# Fitting an antibody to a helix-and-strand surface of peptidyl-tRNA hydrolase

How can one binder satisfy opposite charges and exposed hydrocarbon on the same surface? This site on an archaeal peptidyl-tRNA hydrolase presents an acidic glutamate beside a tryptophan and, further along, a lysine and an arginine among isoleucines. Burying the nonpolar groups releases water, but any charge buried with them needs a new partner.

The structures and binding effects described here come from a model, and experiments might tell a different story.

Target sequence: MNSADDEIKFVVVVRKDLGMGVGKIAGQVGHACSTVVWENPDRVANWFKYGNQKKAILKVQSESELIEIIKKAQAYGIITTIIRDAGKTQIEPNTMTCCGFGPDYSTKLDRLTGHLKLL

Starting antibody Fv: VH: EVQLVESGGGVVQPGRSLRLSCAASGFTLGRFNMHWVRQAPGKGPEWVAVINWSGTEAHSADSVKGRFTISRDNSFNTLYLQMNSLGPEDTAVYYCARPYSSLGNFNYAGYLAFWGQGTLVTVSS VL: QSVLTQPPSVSGAPGQRVTISCTGSSSNIGGGYLVHWYQQLPGRAPKLLIFDNNIQMSGVPDRFSGSKSGTSASLAITGLQTEDEAYYYCQSADSDSGSLVFGGGTKVTVL

Predicted starting complex, target first:
């Protein structure tokens, strides 16, 4: 694909159903961003260089909804960065709180997450 | 794509040593904790050792503690397992493996998403 | 020695359901550690099938499913097919040993 007009972005999908406060959400999104950069330095280079680190923060209302998106992302070859936090779940440690998708071209990511609402 | 290739296996007599290597490609080895896992014939996998991303901390299974040393050279994208004082119980296919994510500290409660094809070590008495 | 206990074998006819148990303790599965499942074909490395209790890897059919309860976990295969004949291993982490722990494996035979 000629990328001259197709933006590069990183999408983070947050579990709204967990009722996290704004500071907690910001921390979890930050964790997704730092992790994808740490794990994938070569693959994020264009996001830094040409994409201005553009981010879109979206929401879902259940773990199963998020898992379905993760499975589709894997099938599309999109990087998934699953973030878990044991501190908010008294019954099960390692509760999935959000997942990062990409960075990748906006056209490709929109097939995956274009139906979701902004957080 | 993530690729792991083990080498250095072979047939050795009890009491001898071997050094295994694992060549990594498609990712930066120094960004991930790395594991060795072995599988004896007809048995399930057995975790052997882990080393953190920088190589400053390592842990090994009690069954190999004091005999096996995991190490890494991040400049050559290579993981190592030095195996000393080998016995028949060490006969196995040895795999290097990478977790999917670097999330979490050295406490390796994750899963091993990428495995090499393994190298066979046979300790013949 | 396997920290997690699996039956050595299970069998079923094509189209049937089989279930593989994975029994641990309070130091691993019962302590809240996640369970993962691997498929191993003869002469091949283990391949991750299910991670984080119930999430299928890409390319894994929905007929493979995982669950966890108490100190135990289970892998179910519905609509059993001949290519499902393989060894299956569960894996978790263990706080007592500070290590990853595996089951001894279950051979699935398709009759």
């Amino acid at each position: 694909m000629n990328s001259a007009d197709d933006e590069i972005k990183f999408v983070v999908v947050v579990r709204k159903d967990l009722g996290m406060g704004v500071g907690k959400i910001a921390g979890q999104v930050g964790h997704a961003c730092s992790t994808v950069v740490w794990e994938n330095p070569d693959r994020v280079a264009n996001w830094f260089k040409y994409g201005n680190q553009k981010k879109a923060i979206l929401k879902v209302q259940s773990e199963s909804e998020l898992i379905e998106i993760i499975k589709k992302a894997q099938a599309y070859g999109i990087i998934t960065t699953i973030i878990r936090d044991a501190g908010k779940t008294q019954i099960e440690p390692n509760t999935m709180t959000c997942c990062g998708f990409g960075p990748d071209y906006s056209t490709k990511l929109d097939r995956l997450t274009g139906h979701l609402k902004l957080l | 794509e993530v690729q792991l290739v083990e080498s250095g296996g072979g047939v050795v007599q009890p009491g001898r040593s071997l050094r295994l290597s694992c060549a990594a490609s498609g990712f930066t080895l120094g960004r991930f904790n790395m594991h060795w896992v072995r599988q004896a014939p007809g048995k399930g996998p057995e975790w052997v050792a882990v080393i953190n991303w920088s190589g400053t901390e390592a842990h090994s299974a009690d069954s190999v503690k004091g005999r096996f040393t995991i190490s890494r050279d991040n400049s050559f994208n290579t993981l190592y397992l030095q195996m000393n004082s080998l016995g028949p119980e060490d006969t196995a296919v040895y795999y290097c493996a990478r977790p999917y994510s670097s999330l979490g500290n050295f406490n390796y409660a994750g899963y091993l998403a990428f495995w090499g094809q393994g190298t066979l070590v046979t300790v013949s008495s | 020695q396997s920290v997690l206990t699996q039956p050595p074998s299970v069998s079923g006819a094509p189209g049937q359901r089989v279930t593989i148990s994975c029994t641990g303790s309070s130091s691993n599965i019962g302590g809240g550690y996640l369970v993962h499942w691997y498929q191993q074909l003869p002469g091949r490395a283990p391949k991750l099938l299910i991670f984080d209790n119930n999430i299928q890897m890409s390319g894994v059919p929905d007929r493979f499913s995982g669950s966890k309860s108490g100190t135990s976990a289970s892998l179910a295969i519905t609509g059993l097919q001949t290519e499902d004949e393989a060894y299956y291993y569960c894996q978790s982490a263990d706080s007592d040993s500070g290590s990853l722990v595996f089951g001894g494996g279950t051979k699935v035979t398709v009759l």

Residues are numbered sequentially along each chain, not by an antibody numbering scheme. Initially, the heavy chain mainly covers the target's helical stretch around Trp38 and Glu39, while the light chain reaches target Lys71, Gln74, Ile82 and Arg84. Each mutant is built from the current lead, the best design so far, and compared with it.

## 1. Heavy Phe32, light Leu34 and light Asp52

Changing heavy phenylalanine 32 to tyrosine, light leucine 34 to isoleucine and light aspartate 52 to tyrosine is computed to be strongly unfavorable. In the starting design, Phe32 rests against target Glu39, Leu34 touches target Arg84 and Asn94, and Asp52 forms a salt bridge with that arginine.

The mutant cannot be placed reliably on the target, so its contacts are unknown. Tyrosine cannot replace aspartate's charge, but any of the substitutions could be responsible. The starting design remains the lead.

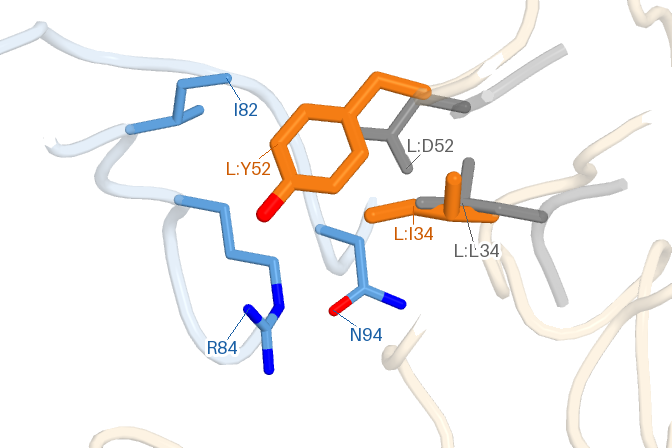
Light aspartate 52 to tyrosine and leucine 34 to isoleucine near target Ile82, Arg84 and Asn94, with old side chains gray, new ones orange and target residues blue. Here and below, any dashes link polar atoms that lie close in one sampled model; the text goes by what most predictions agree on, which may be fewer bonds.

## 2. Heavy Phe32

Heavy phenylalanine 32 to tyrosine, made alone, ranks far worse and is not kept. The original CDR-H1 ring lies against target Glu39, whereas the mutant has no dependable binding geometry.

Only a hydroxyl has been added. Perhaps it lacks room, or is buried without a hydrogen-bond partner. This substitution could by itself account for the first mutant's result.

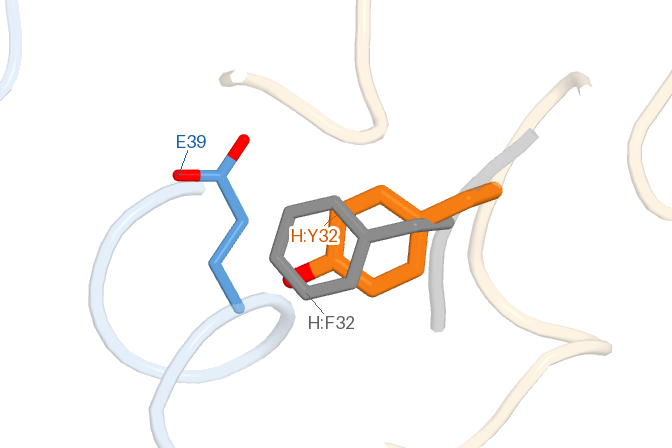
Heavy phenylalanine 32 to tyrosine beside target Glu39.

## 3. Heavy Ser102 and light Gly31

With heavy serine 102 to arginine and light glycine 31 to valine, predicted affinity is much lower. In the lead, Ser102 of CDR-H3 hydrogen-bonds to target Glu39 through both backbone and side chain, and Gly31 only grazes target Pro93.

The mutant's position is unresolved. Arginine complements glutamate in charge but may be too long for such a close approach, and valine may strain a loop shaped around glycine. Both are dropped.

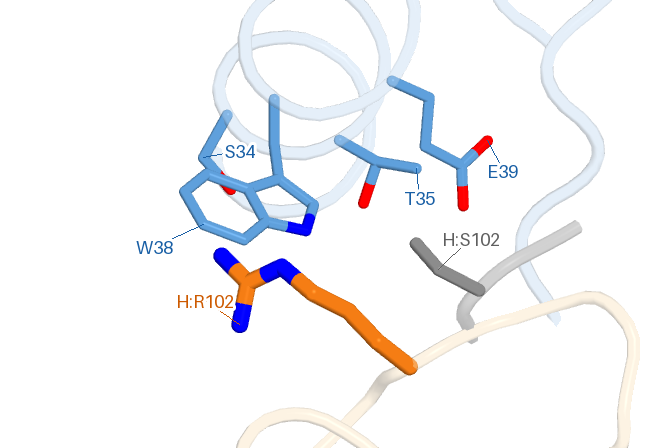
Heavy serine 102 to arginine near target Ser34, Thr35, Trp38 and Glu39.

## 4. Heavy Phe32, heavy Ser101 and light Met57

This mutant combines heavy phenylalanine 32 to arginine, heavy serine 101 to histidine and light methionine 57 to glutamine, and is expected to be a much weaker binder. Both original heavy residues meet target Glu39, Phe32 by packing and Ser101 by a hydrogen bond. Met57 merely brushes target Gln74.

No trustworthy complex emerges. Reshaping the glutamate's surroundings is a plausible cause, though it is not isolated, and the lead is unchanged.

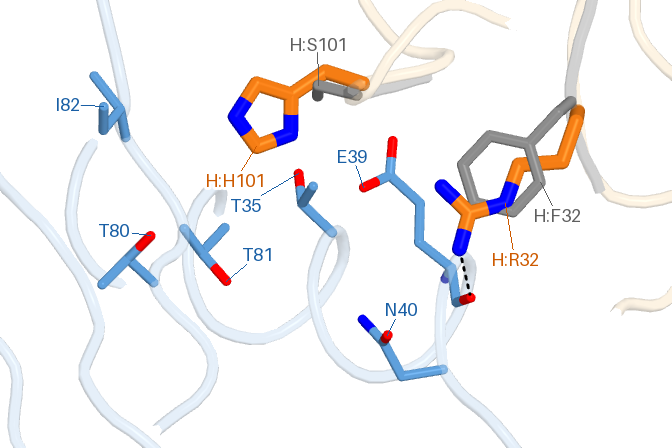
Heavy serine 101 to histidine and phenylalanine 32 to arginine near target Thr35, Glu39, Asn40 and Ile82.

## 5. Light Met57 and light Ser95

Light methionine 57 to leucine with light serine 95 to lysine ranks better and becomes the current lead. Leu57, in CDR-L2, skims target Gln74 just as methionine does. Position 95, in CDR-L3, makes no lasting target contact as either residue.

Elsewhere, heavy Ser102 loses its packing against target Glu39. These contacts do not explain the gain.

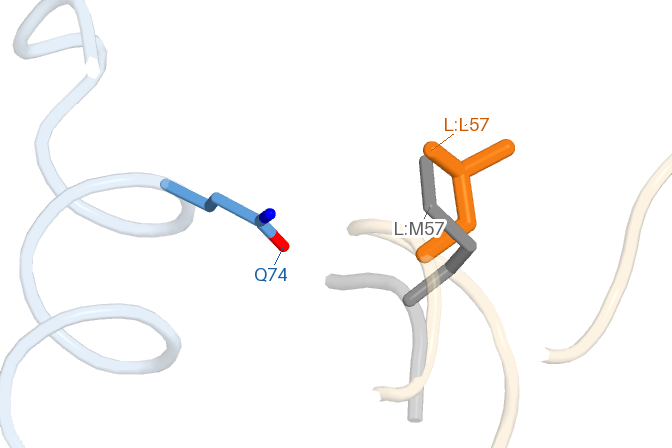
Light methionine 57 to leucine beside target Gln74.

## 6. Heavy Arg31, light Ile55 and light Ser58

Together, heavy arginine 31 to phenylalanine, light isoleucine 55 to tryptophan and light serine 58 to glutamine are computed to be highly unfavorable. In the lead, Arg31 lies against target Trp38 and hydrogen-bonds to it, Ile55 meets target Ile67, and Ser58 touches target Gln74.

Phenylalanine cannot donate a side-chain hydrogen bond, and both light substitutions add bulk at existing contacts. Either effect might explain why the mutant finds no convincing fit. None is retained.

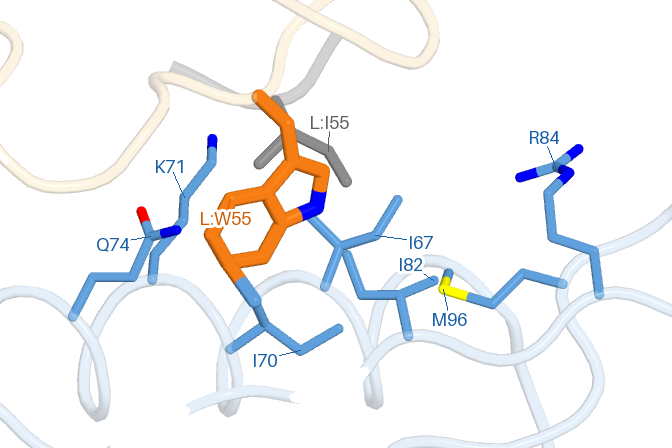
Light isoleucine 55 to tryptophan near target Ile67, Ile70, Lys71 and Gln74.

## 7. Heavy Thr28

Predicted affinity is higher for heavy threonine 28 to proline, which is carried forward. The threonine has no persistent contact with the target, but the proline settles against target Pro41.

This single substitution extends the nonpolar contact made by CDR-H1. Proline also restricts backbone rotation, so it may help hold the loop in its bound shape.

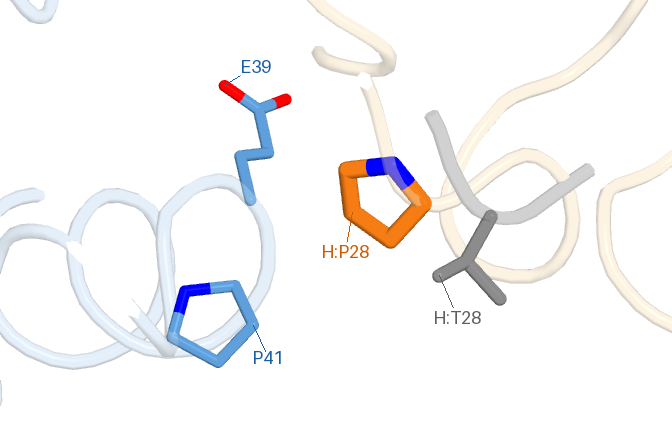
Heavy threonine 28 to proline near target Glu39 and Pro41.

## 8. Heavy Phe32, heavy Ser101 and light Ser58

The mutant bearing heavy phenylalanine 32 to histidine, heavy serine 101 to lysine and light serine 58 to histidine ranks far worse. It alters the ring and hydroxyl that meet target Glu39, along with the small residue against target Gln74, and its binding mode is uncertain.

As with the earlier arginines, offering the glutamate a positive charge does not rescue the combination. Shape may matter more here, although the substitutions cannot be judged separately. The lead stands.

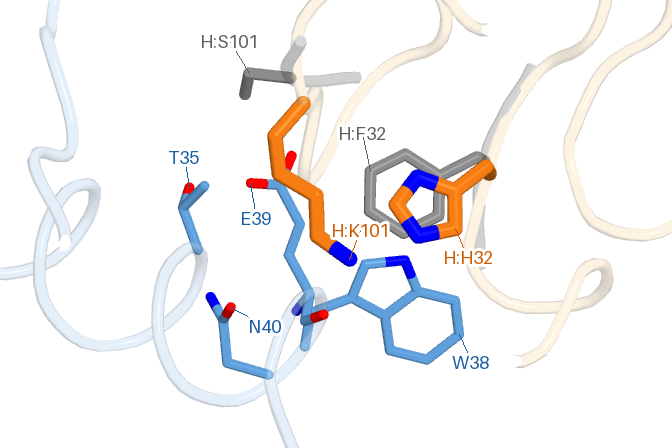
Heavy serine 101 to lysine and phenylalanine 32 to histidine near target Thr35, Trp38, Glu39 and Asn40, with the mutant overlaid on the earlier design's pose.

## 9. Heavy Trp53 and heavy Tyr100

Heavy tryptophan 53 to phenylalanine plus heavy tyrosine 100 to arginine is expected to give a stronger binder, and both are kept. In CDR-H2, the smaller ring preserves the contact with target Trp38. In CDR-H3, Tyr100 by now makes only glancing contact with target Thr80, whereas Arg100 hydrogen-bonds to Thr80 and Gln74.

Heavy Ser102 also regains side-chain bonding and packing with target Glu39, and light Gln56 gains a backbone hydrogen bond to target Gln74. Arginine's reach and donor groups seem suited to this polar patch, but Phe53 may contribute too.

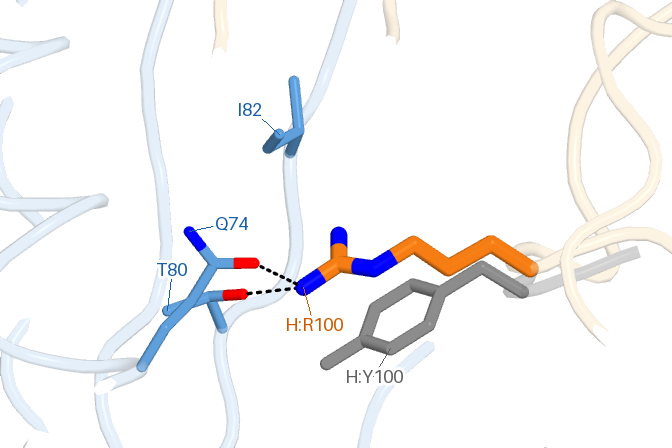
Heavy tyrosine 100 to arginine near target Gln74, Thr80 and Ile82.

## 10. Light Tyr33, light Gln56 and light Ser99

Changing light tyrosine 33 to glutamine, glutamine 56 to glutamate and serine 99 to alanine is computed to be favorable, giving a new lead. At position 56, a hydrogen bond to target Lys71 becomes a salt bridge, while the backbone bond to target Gln74 survives.

Glutamate adds a complementary charge with almost no change in shape. That is the likeliest explanation, though unproven, since position 33 still just skims target Asn94 and position 99 stays out of regular contact.

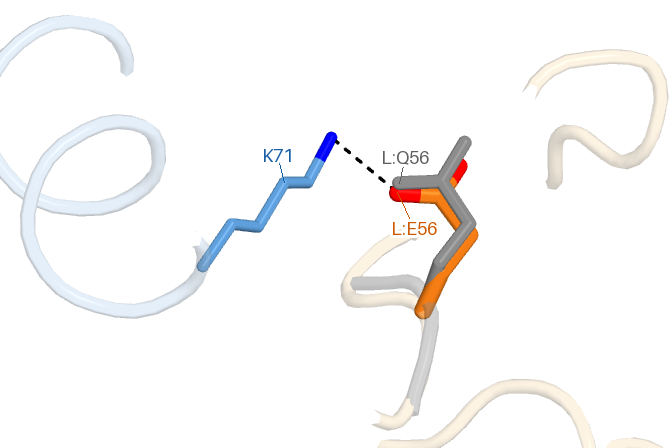
Light glutamine 56 to glutamate beside target Lys71.

## 11. Heavy Ser101, light Phe51 and light Asp52

Predicted affinity is far lower with heavy serine 101 to asparagine, light phenylalanine 51 to tryptophan and light aspartate 52 to tyrosine. The lead uses Ser101 to bond to target Glu39, framework Phe51 to cover target Ile82, and Asp52 to pair with target Arg84.

The mutant yields no reliable arrangement and is set aside. Every replacement is larger, and the salt bridge is no longer possible, so crowding and an unpaired charge are both candidates.

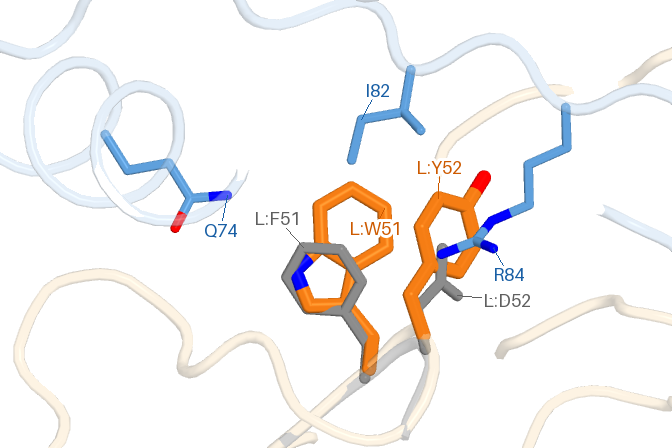
Light aspartate 52 to tyrosine and phenylalanine 51 to tryptophan near target Gln74, Ile82 and Arg84.

## 12. Heavy Tyr108, heavy Ala109 and heavy Tyr111

Heavy tyrosine 108 to glycine, alanine 109 to proline and tyrosine 111 to asparagine together rank better and enter the lead. None of these CDR-H3 positions consistently touches the target before or after, so the contacts offer no explanation.

Glycine and proline often favor turns, and might help position the part of the loop that does meet the target.

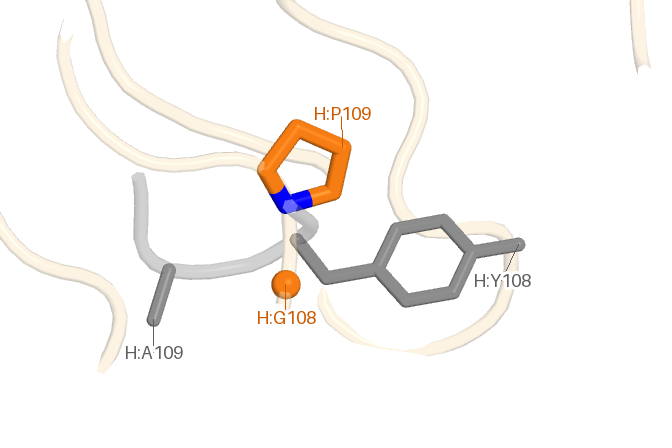
Heavy alanine 109 to proline and tyrosine 108 to glycine, with the old binder overlaid on the new pose and no target residue near enough to draw.

## 13. Heavy Leu103, light Asp94 and light Asp96

With heavy leucine 103 to asparagine, light aspartate 94 to glutamate and light aspartate 96 to asparagine, the antibody is expected to be a stronger binder. All are retained. Leu103 leans on target His31 and Thr35, whereas Asn103 hydrogen-bonds to Thr35 and, through its backbone, to target Glu39.

Heavy Ser102 gives up its side-chain bond and packing with that glutamate. The light positions make no sustained target contact in either form, which suggests, without establishing it, that the new polar contacts drive the gain.

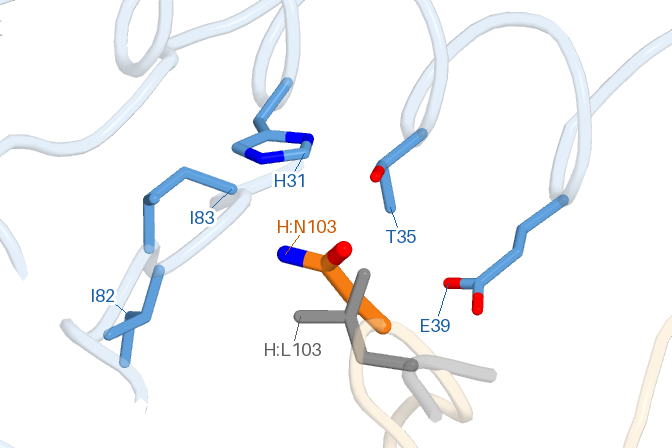
Heavy leucine 103 to asparagine near target His31, Thr35, Glu39 and Ile83.

## 14. Heavy Arg31, heavy Asn103 and light Gly32

Heavy arginine 31 to tyrosine, heavy asparagine 103 to leucine and light glycine 32 to phenylalanine produce a mutant that ranks far worse and is discarded. Tyr31 touches target Trp38 and Pro41 and keeps its backbone bond to Trp38, but loses arginine's side-chain bond to that residue's backbone. Leu103 touches target Thr35 without asparagine's hydrogen bonds.

Light Phe32 keeps a backbone bond to target Asn94 and adds contact with target Glu92 and Pro93, and heavy Ser102 recovers its lost contacts. However, heavy Pro28 leaves target Pro41 and heavy Phe32 leaves target Glu39. The added packing apparently cannot offset these losses. Since earlier leads tolerate Leu103, its return alone may not explain so large a drop.

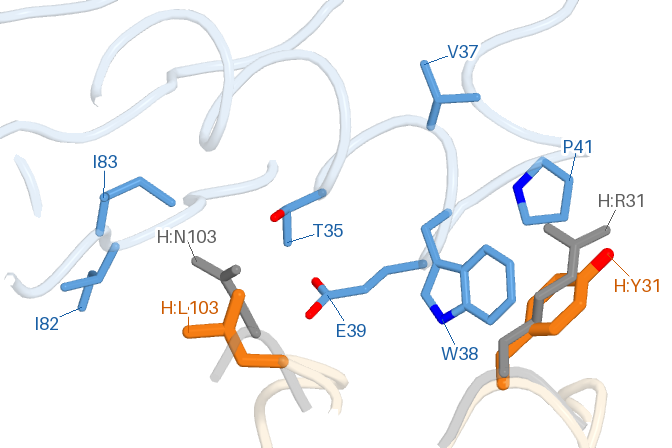
Heavy arginine 31 to tyrosine and asparagine 103 to leucine near target Thr35, Trp38, Glu39 and Pro41.

## What the predictions favor

The best design is mutant 13, which accumulates the substitutions of mutants 5, 7, 9, 10, 12 and 13. It ranks far better than the start, and its interface is modelled with confidence.

Final sequence: VH: EVQLVESGGGVVQPGRSLRLSCAASGFPLGRFNMHWVRQAPGKGPEWVAVINFSGTEAHSADSVKGRFTISRDNSFNTLYLQMNSLGPEDTAVYYCARPRSSNGNFNGPGNLAFWGQGTLVTVSS VL: QSVLTQPPSVSGAPGQRVTISCTGSSSNIGGGQLVHWYQQLPGRAPKLLIFDNNIELSGVPDRFSGSKSGTSASLAITGLQTEDEAYYYCQSAEKNSGALVFGGGTKVTVL

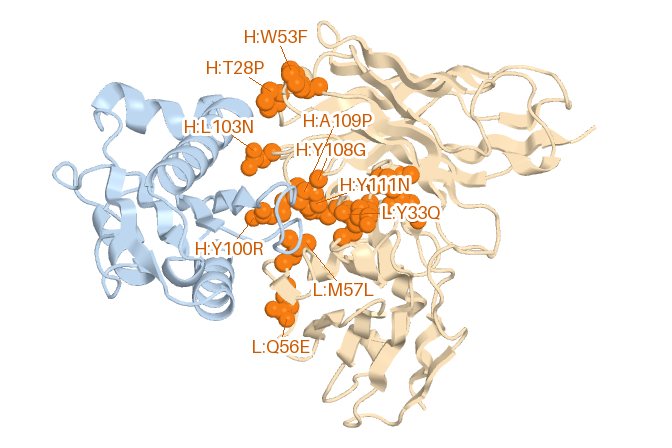
The final complex, with the target pale blue, the antibody pale orange and side chains that differ from the start as orange spheres.

On the heavy chain, the predictions favor compact polar residues around target Glu39 and Thr35: Ser101, Ser102 and Asn103. Phe32 rests against the glutamate, Phe53 and Arg31 engage target Trp38, Pro28 meets target Pro41, and Arg100 supplies a long hydrogen-bond donor for target Thr80.

On the light chain, they favor acids opposite the target's bases, with Asp52 facing Arg84 and Glu56 facing Lys71. Moderately sized hydrophobic residues, Leu34, Phe51 and Ile55, cover target Arg84, Ile82 and Ile67 respectively, while small Ser58 fits against target Gln74.

The clearest substitution to avoid is tyrosine at heavy 32, the only one computed to be unfavorable on its own. Combined mutants also caution against larger residues at heavy 101 and 102, aromatics at heavy 31, loss of the charge at light 52, and extra bulk at light 51, 55 and 58. Overall, the predictions favor preserving the close fit around target Glu39 while adding well-matched polar partners and modest packing nearby.